User: The target is a diamine N-acetyltransferase from Bacillota.

Target sequence: MSGGKVKVKLRSLKPEDAPLMLEWMHDPSVVEKLQTNFAGKTLDDCLAFISAAEENSEDIHLAITQDGEDIYLGTVSLKHIRDGQAEFAITVRKCTMGTGCAIEAMRAILDYGIRELKLKRIYWCVDPENRRAVRFYDKNGFRRIPAPETRDYTPEQRLAYLWYEWTEEDTVPA

Starting minibinder: MKYKKSKYEFTEEDLKVMLSVAEARAKKRGYSPEEVEEIKERFRRLYEEAKRRGESVYLVLIDELMEVVSR

Here is the predicted structure of the unmutated complex.
């Protein structure tokens, strides 16, 4: 896919990414409305996360880089991979917002999940107060769905969040 | 007979949870107590209407929550 926008590359996380991961974790404008509280994370937490990501068979966490430059722009993930399903997550550095890198990274990992991992369904949620993220998903045509059954969220979280999905039916044949 | 899997049947208990969420979000945004009660009543009406029409109660109410937090 090449729409005349910036091209991205997804690669394994590496220890050199940790300072820039910590940068967005401590940026309130990035994390204030996310489901996870990142404000207390340390550099050691980032390094441990990167090390654990290499060994994890249930989650995939990848660095977003701009093609031709190996500079960490953000993280994109498929989590809770089981039963042909996974939860998508993405967080990018503030400087990456509005550049087209996030949507290209999202398309790449969704395509990978469907085509390579043979997932049937990828879902995610967003706090309705996270207006930037809601606008991002709606503008790019992602489908809203009723809250799915999941073991990973409380009833309050399930009913208070917007939910989206991507399925193999959404993936265009090559 | 094929047994239906658990589906998103929005219950009265779910409504109570969502009303609590709407109230908390509205108070945080500075809605008056009178406005909060109007919001809760609107959620109750939308719940009954969506059930009667066979619509997804969740999708109707989450759209209303979006309006509450957009003010």
């Amino acid at each position: 896919m090449s729409g005349g926008k910036v091209k991205v590359k997804l690669r394994s996380l590496k220890p050199e990414d940790a300072p820039l991961m910590l940068e967005w974790m401590h940026d309130p404008s990035v994390v204030e409305k996310l489901q996870t509280n990142f404000a207390g994370k340390t550099l050691d937490d980032c390094l441990a996360f990167i090390s654990a990501a290499e060994e994890n068979s249930e989650d995939i966490h990848l660095a977003i880089t701009q093609d031709g430059e190996d500079i960490y722009l953000g993280t994109v993930s498929l989590k809770h991979i089981r039963d042909g399903q996974a939860e998508f997550a993405i967080t990018v550095r503030k400087c990456t917002m509005g550049t087209g890198c996030a949507i290209e990274a999202m398309r790449a990992i969704l395509d990978y999940g469907i085509r390579e991992l043979k997932l049937k369904r990828i879902y995610w949620c967003v706090d309705p107060e996270n207006r930037r993220a809601v606008r991002f998903y709606d503008k790019n045509g992602f489908r809203r769905i009723p809250a799915p059954e999941t073991r990973d969220y409380t009833p309050e979280q399930r009913l208070a969040y917007l939910w989206y999905e991507w399925t193999e039916e959404d993936t265009v044949p090559a | 007979m094929k047994y239906k899997k658990s589906k998103y049947e929005f219950t009265e208990e779910d409504l109570k949870v969502m009303l609590s969420v709407a109230e908390a979000r509205a108070k945080k945004r500075g809605y008056s107590p009178e406005e909060v009660e109007e919001i809760k009543e609107r959620f109750r009406r939308l719940y009954e209407e969506a059930k009667r029409r066979g619509e997804s109660v969740y999708l109707v109410l989450i759209d209303e929550l979006m309006e509450v937090v957009s003010r």

Expert: Every structure and effect described here comes from comparing computed predictions, with nothing measured.

User: If the binder's V57->P mutant were built, would it beat the starting design at binding the target?

Expert: Most likely, yes, by the prediction. Neither valine nor proline has a steady target contact, so contacts don't explain the gain. Position 57 is at the start of helix 3, where proline may help fix the backbone's shape. P57 is carried forward.

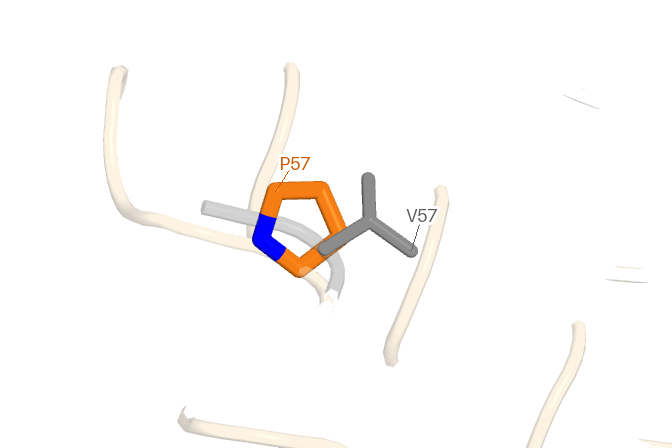
Binder substitution V57->P, with the old side chain gray and the new one orange; target residues, blue in these close-ups, are too distant to appear. Here and below, any dashes link polar atoms that lie close in one sampled model; only those that persist from model to model count as bonds in the text.

User: How does Y58->Q change affinity?

Expert: It is predicted to raise it. In helix 3, Y58 rests against the target's I145, P146, A147 and L159 and hydrogen bonds to the backbone of Y161. Q58 keeps the packing on A147 and bonds instead to the backbone of A147 and L159, while the binder's F10 gains contact with L159. A smaller polar side chain seems well suited to these exposed backbone groups. Q58 joins P57 in the best design so far.

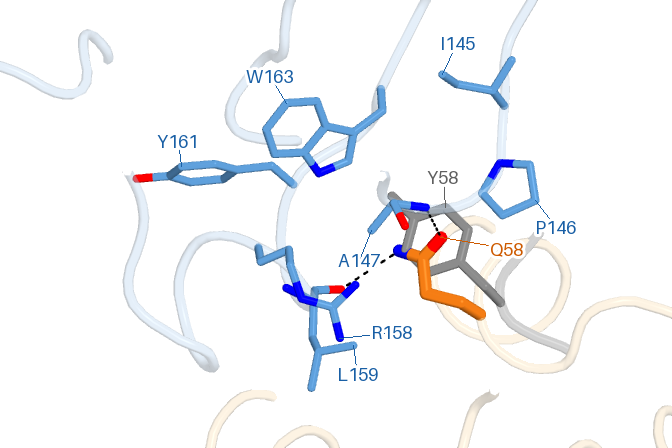
Y58->Q, with target residues including P146, A147, L159 and Y161.

User: With V69->Q, would the binder hold the target more firmly?

Expert: No, much less firmly in the model. V69, late in helix 3, sits against the target's P128 and E129, whereas glutamine reaches only E129. The binder's R25 also loses its salt bridges to target D127 and E129, although Q58 gains a bond to the Y161 backbone. The longer polar side chain may fit the proline poorly and disturb the charge pairing nearby. V69 stays.

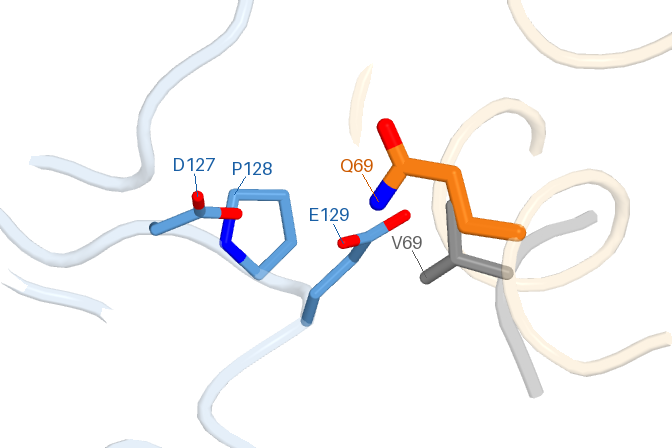
V69->Q beside target D127, P128 and E129.

User: Would an L65->A mutant outdo the best design so far?

Expert: Probably not; they are predicted to be even. L65 in helix 3 touches the target's P128 and A160, and alanine has no lasting contact. The binder's R25 now meets P128 and the backbone of A160, which may make up for the loss. Leucine looks dispensable, but with nothing gained it is retained.

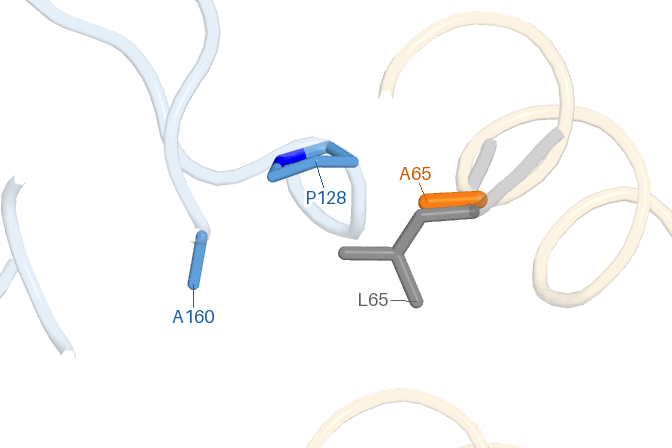
L65->A near target P128 and A160.

User: What does L59->H/S70->R do to affinity?

Expert: It is expected to lower it sharply. Both positions are in helix 3. H59 preserves leucine's packing on target I145 and P146 and adds a hydrogen bond to the I145 backbone. S70, however, hydrogen bonds to target R131, and R70 replaces that bond with a positive charge next to another. The binder's V69 also slips off P128. Repulsion is a plausible cause, but neither substitution appears alone, and neither is kept.

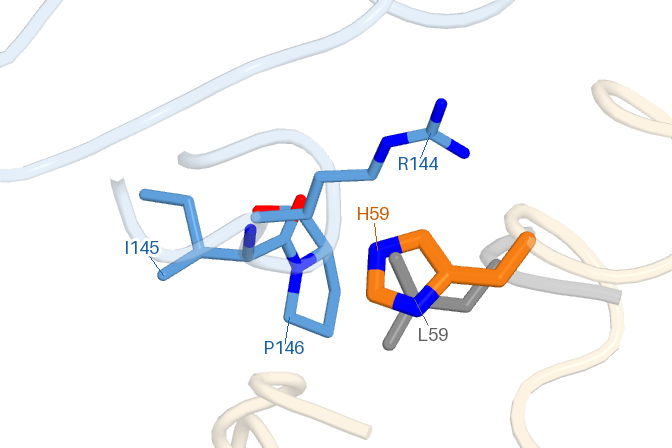
L59->H, with target R144, I145 and P146.

User: Would I62->L give a firmer grip?

Expert: No, the modelled grip is weaker. Either side chain, in the middle of helix 3, lies on the target's A160, Y161 and L162. Nearby, the binder's Q58 trades its bond to the L159 backbone for one to R158. Isoleucine's branching close to the backbone may fit this surface better and keep its neighbors aligned. I62 remains.

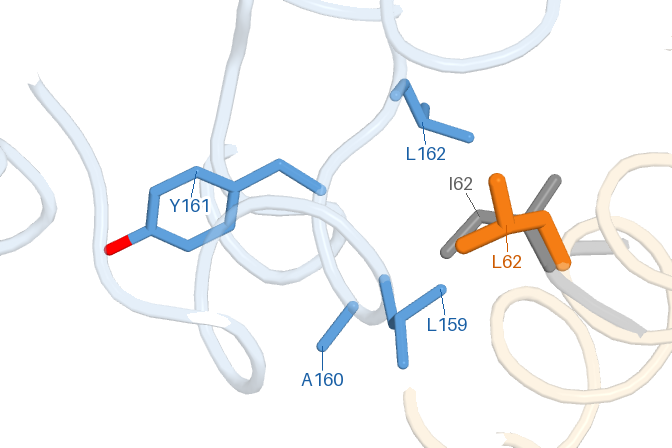
I62->L against target L159, A160, Y161 and L162.

User: Suppose V17->S/R25->F were made. Would it beat the best design so far?

Expert: Probably not; it is predicted to fall far short. Both positions lie in helix 1. V17 packs against target E156 and L159, while serine only grazes L159. F25 leans on target P128 and E129 but cannot replace arginine's salt bridges to D127 and E129. The binder's K28 pairs with E129 instead, evidently without rescuing the mutant. Lost packing and lost charge pairing could each contribute, and both substitutions are dropped.

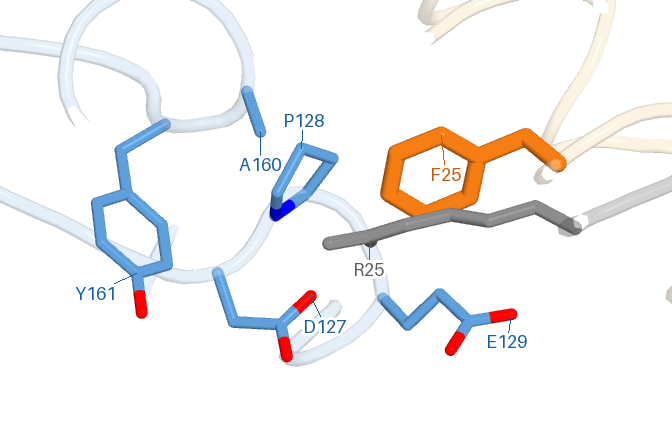
R25->F, with target residues including D127, P128 and E129.

User: How does R29->K affect affinity?

Expert: It probably leaves the computed affinity unchanged. R29 in helix 1 forms a salt bridge with target E129, which the shorter lysine hardly reaches. That bridge seems to add little, perhaps because the binder's R25 already pairs with the same glutamate. R29 is left in place.

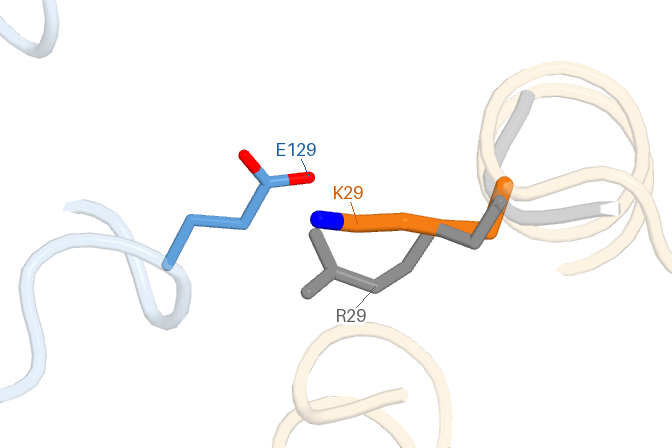
R29->K near target E129.

User: Would the binder hold on more tightly with L65->Y?

Expert: No, it is predicted to hold far less tightly. Leucine fits against target P128 and A160, but with tyrosine the model finds no reliable binding arrangement, so there are no new contacts to interpret. Since alanine is tolerated, the likely problem is too little room for a large ring with a polar tip. L65 stays.

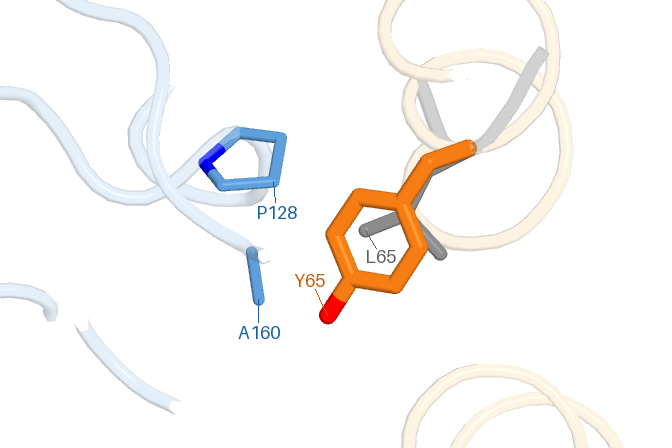
L65->Y, with the mutant laid onto the earlier design's pose beside target P128 and A160.

User: Would an S56->T/Q58->H mutant bind better than the best design so far?

Expert: Most likely, yes, according to the model. In the loop before helix 3, S56 only brushes target P146, whereas threonine settles against it. H58 keeps glutamine's hydrogen bonds to the backbone of target A147 and L159, and extends the packing from A147 to P146 and L159. The binder's D14 also gains a salt bridge with target R158. Histidine appears to combine polar bonding with a ring's flat surface, though the credit can't be divided between the substitutions. Both are carried forward, along with P57.

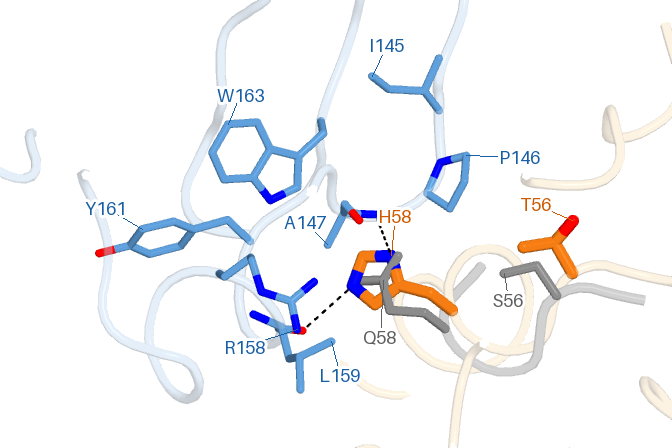
S56->T/Q58->H, with target residues including P146, A147, R158 and L159.

User: What happens to affinity with R29->K/H58->F?

Expert: The predicted affinity drops steeply. R29 by now hardly touches target E129, and K29 has no steady partner. Phenylalanine cannot make histidine's side-chain hydrogen bonds to the backbone of target A147 and L159, and the binder adopts a different pose, with F58 against the target's L22 and E23. R29->K is neutral in the earlier design, which points to losing a polar group at 58 as the likelier cause. Neither substitution is adopted.

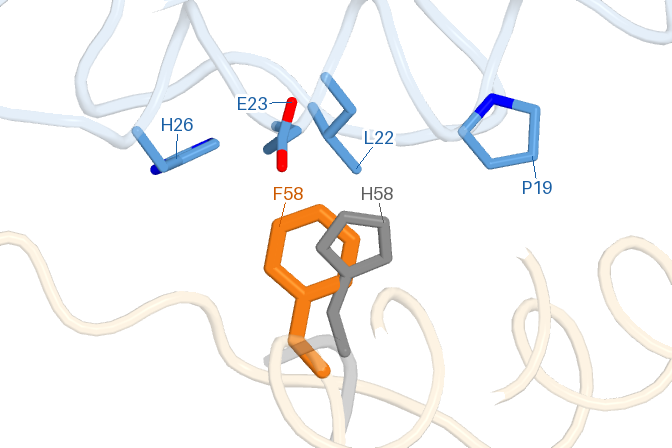
H58->F, with the old binder laid onto the new pose near target P19, L22, E23 and H26.

User: Would R25->Q/L59->D make the hold firmer?

Expert: No, the expected hold is much weaker, and no trustworthy pose emerges. Glutamine lacks the charge that R25 offers to target D127 and E129. Aspartate puts a short, charged side chain where L59 covers target R144, I145 and P146, a largely nonpolar contact. Either could be damaging, and this mutant can't separate them. R25 and L59 stay.

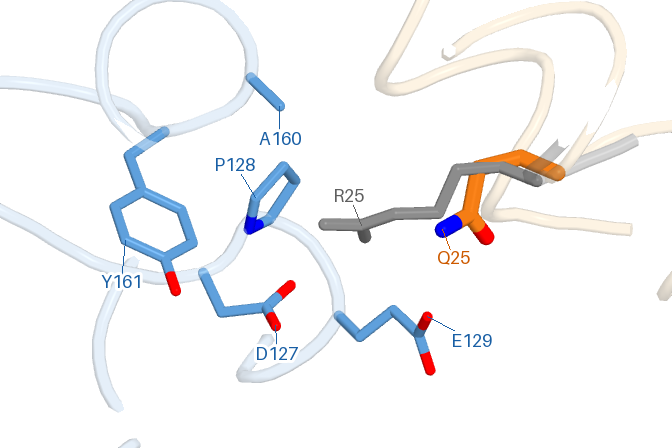
R25->Q, with target residues including D127, P128 and E129.

User: If R25->F/I62->L were built, would it surpass the best design so far?

Expert: Probably not; the prediction puts it far behind. F25 again exchanges the salt bridges to target D127 and E129 for packing on P128 and E129, with the binder's K28 stepping in at E129. L62 keeps target L162 but loses A160 and Y161, and the bridge from binder D14 to target R158 disappears. I62->L alone costs less in the earlier design, which suggests that losing R25 adds to the damage. Both are discarded.

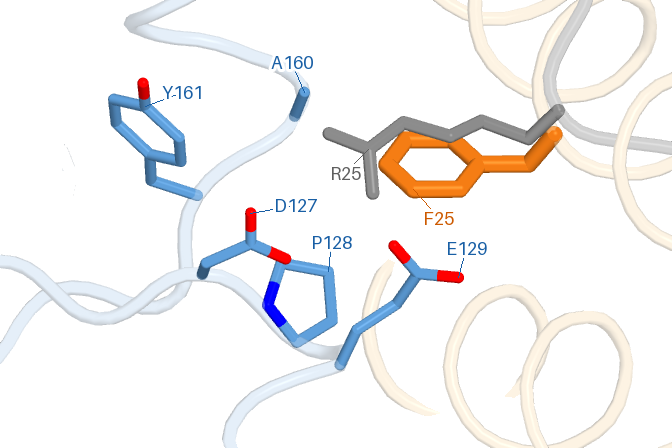
R25->F shown with target D127, P128, E129, A160 and Y161.

User: How does V69->W alter affinity?

Expert: It probably lowers it greatly, in the model's estimate. Valine nestles against target P128 and E129, while the tryptophan mutant can't be placed on the target with confidence. Taken with the glutamine result, this suggests that the spot suits a compact nonpolar side chain. V69 is kept.

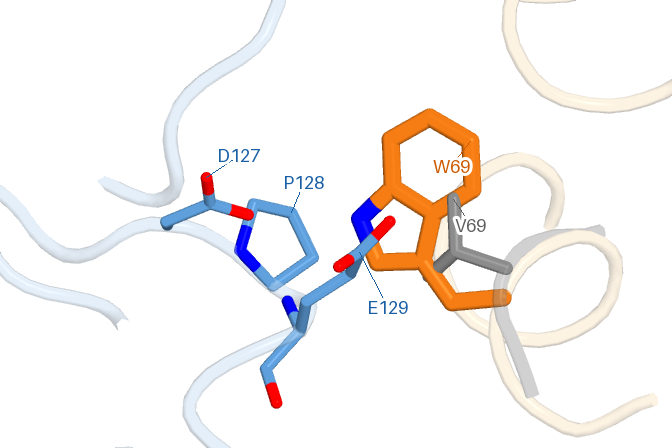
V69->W beside target D127, P128 and E129.

User: Would the binder cling more firmly with S20->N?

Expert: No, about as firmly as before in the prediction. Neither serine nor asparagine at this helix 1 position makes a lasting target contact. The binder's Y8 picks up target P148, with no apparent benefit. S20 stays.

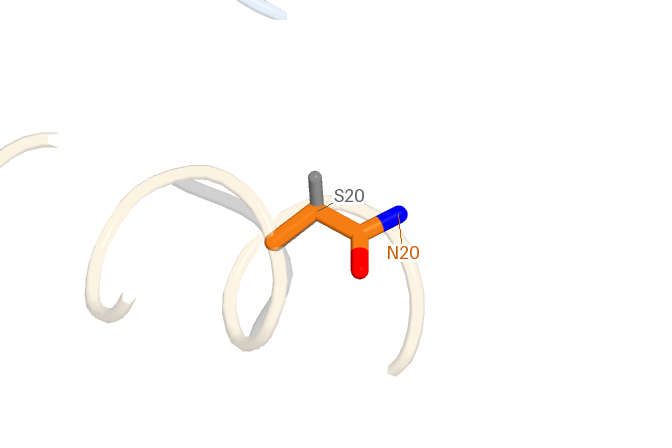
S20->N, with no target residue close enough to draw.

User: Would a Y8->F/V17->R mutant beat the best design so far?

Expert: Probably not; they come out level in the model. Y8, in the loop before helix 1, touches target E149, while F8 moves to P146 and L159. R17 keeps valine's contact with target L159, presumably through its long carbon stem, and swaps E156 for P155. The bridge from binder D14 to target R158 is lost. Gains and losses may cancel, and neither substitution is taken up.

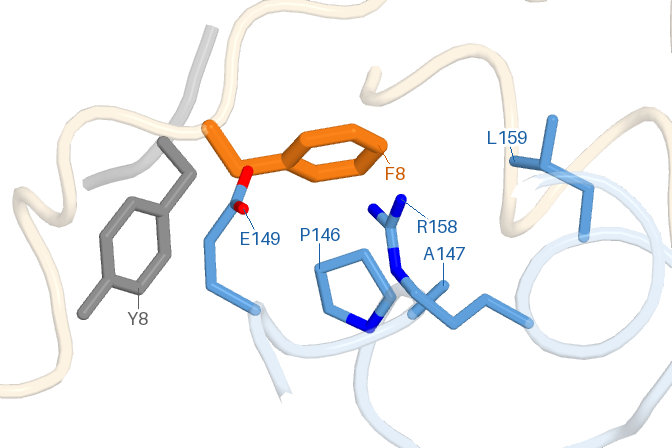
Y8->F, with target residues including P146, E149 and L159.

User: What is the effect of E67->K on affinity?

Expert: Probably none, going by the prediction. Neither side chain at this helix 3 position engages the target steadily, which may be why reversing the charge matters so little. E67 remains.

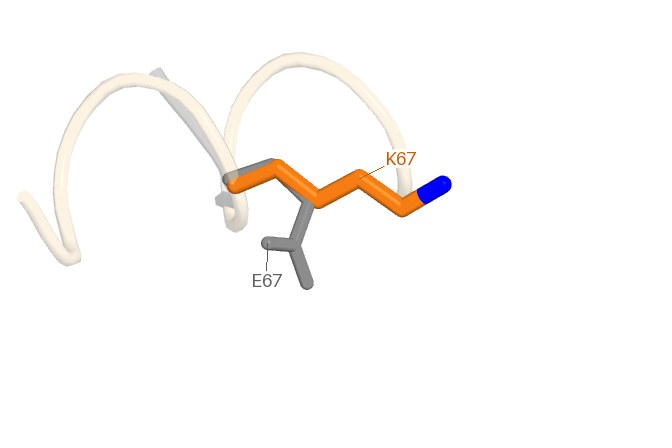
E67->K, with no target residue near enough to be shown.

User: Which design is best overall, and what does this target want from a binder?

Expert: The best carries S56->T/V57->P/Y58->H. It is predicted to bind far better than the starting design, with a confidently modelled interface.

Final sequence: MKYKKSKYEFTEEDLKVMLSVAEARAKKRGYSPEEVEEIKERFRRLYEEAKRRGETPHLVLIDELMEVVSR

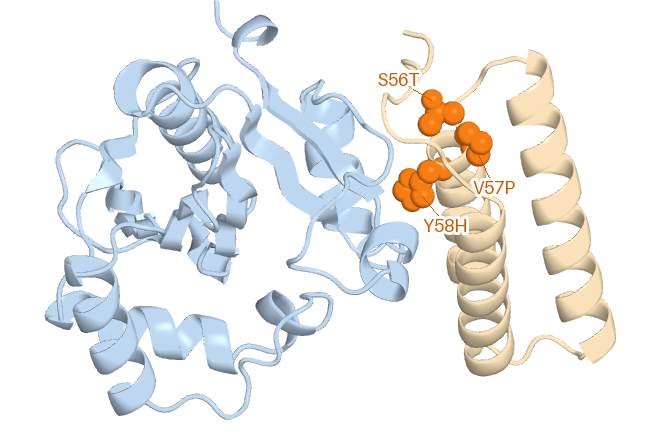
The final complex, with the target pale blue, the binder pale orange and side chains that differ from the start as orange spheres.

The predictions favor a helix 3 that starts with P57, preceded by T56 against target P146. Binder position 58 does best with a side chain that can hydrogen bond to the backbone of target A147 and L159, such as glutamine or histidine. Along that helix, the favored design has nonpolar L59 on target R144 to P146, branched I62 on A160 to L162, and compact V69 on P128 and E129. Binder D63 pairs with target R144 and M66 rests on P128, V134 and L162, though neither is varied here.

In helix 1, the binder's V17, M18 and V21 cover target E156, L159 and A160, and D14 pairs with R158. A positive R25 facing target D127 and E129 appears important, although it is only ever replaced alongside another residue. Binder positions 20, 29 and 67 tolerate the substitutions tried, and 65 can shrink to alanine.

The predictions argue against large rings at binder positions 65 and 69, glutamine at 69 and leucine at 62. Less certainly, because these come from paired substitutions, they disfavor phenylalanine at 58, aspartate at 59, an uncharged residue at 25, and a positive charge at 70 beside the target's R131.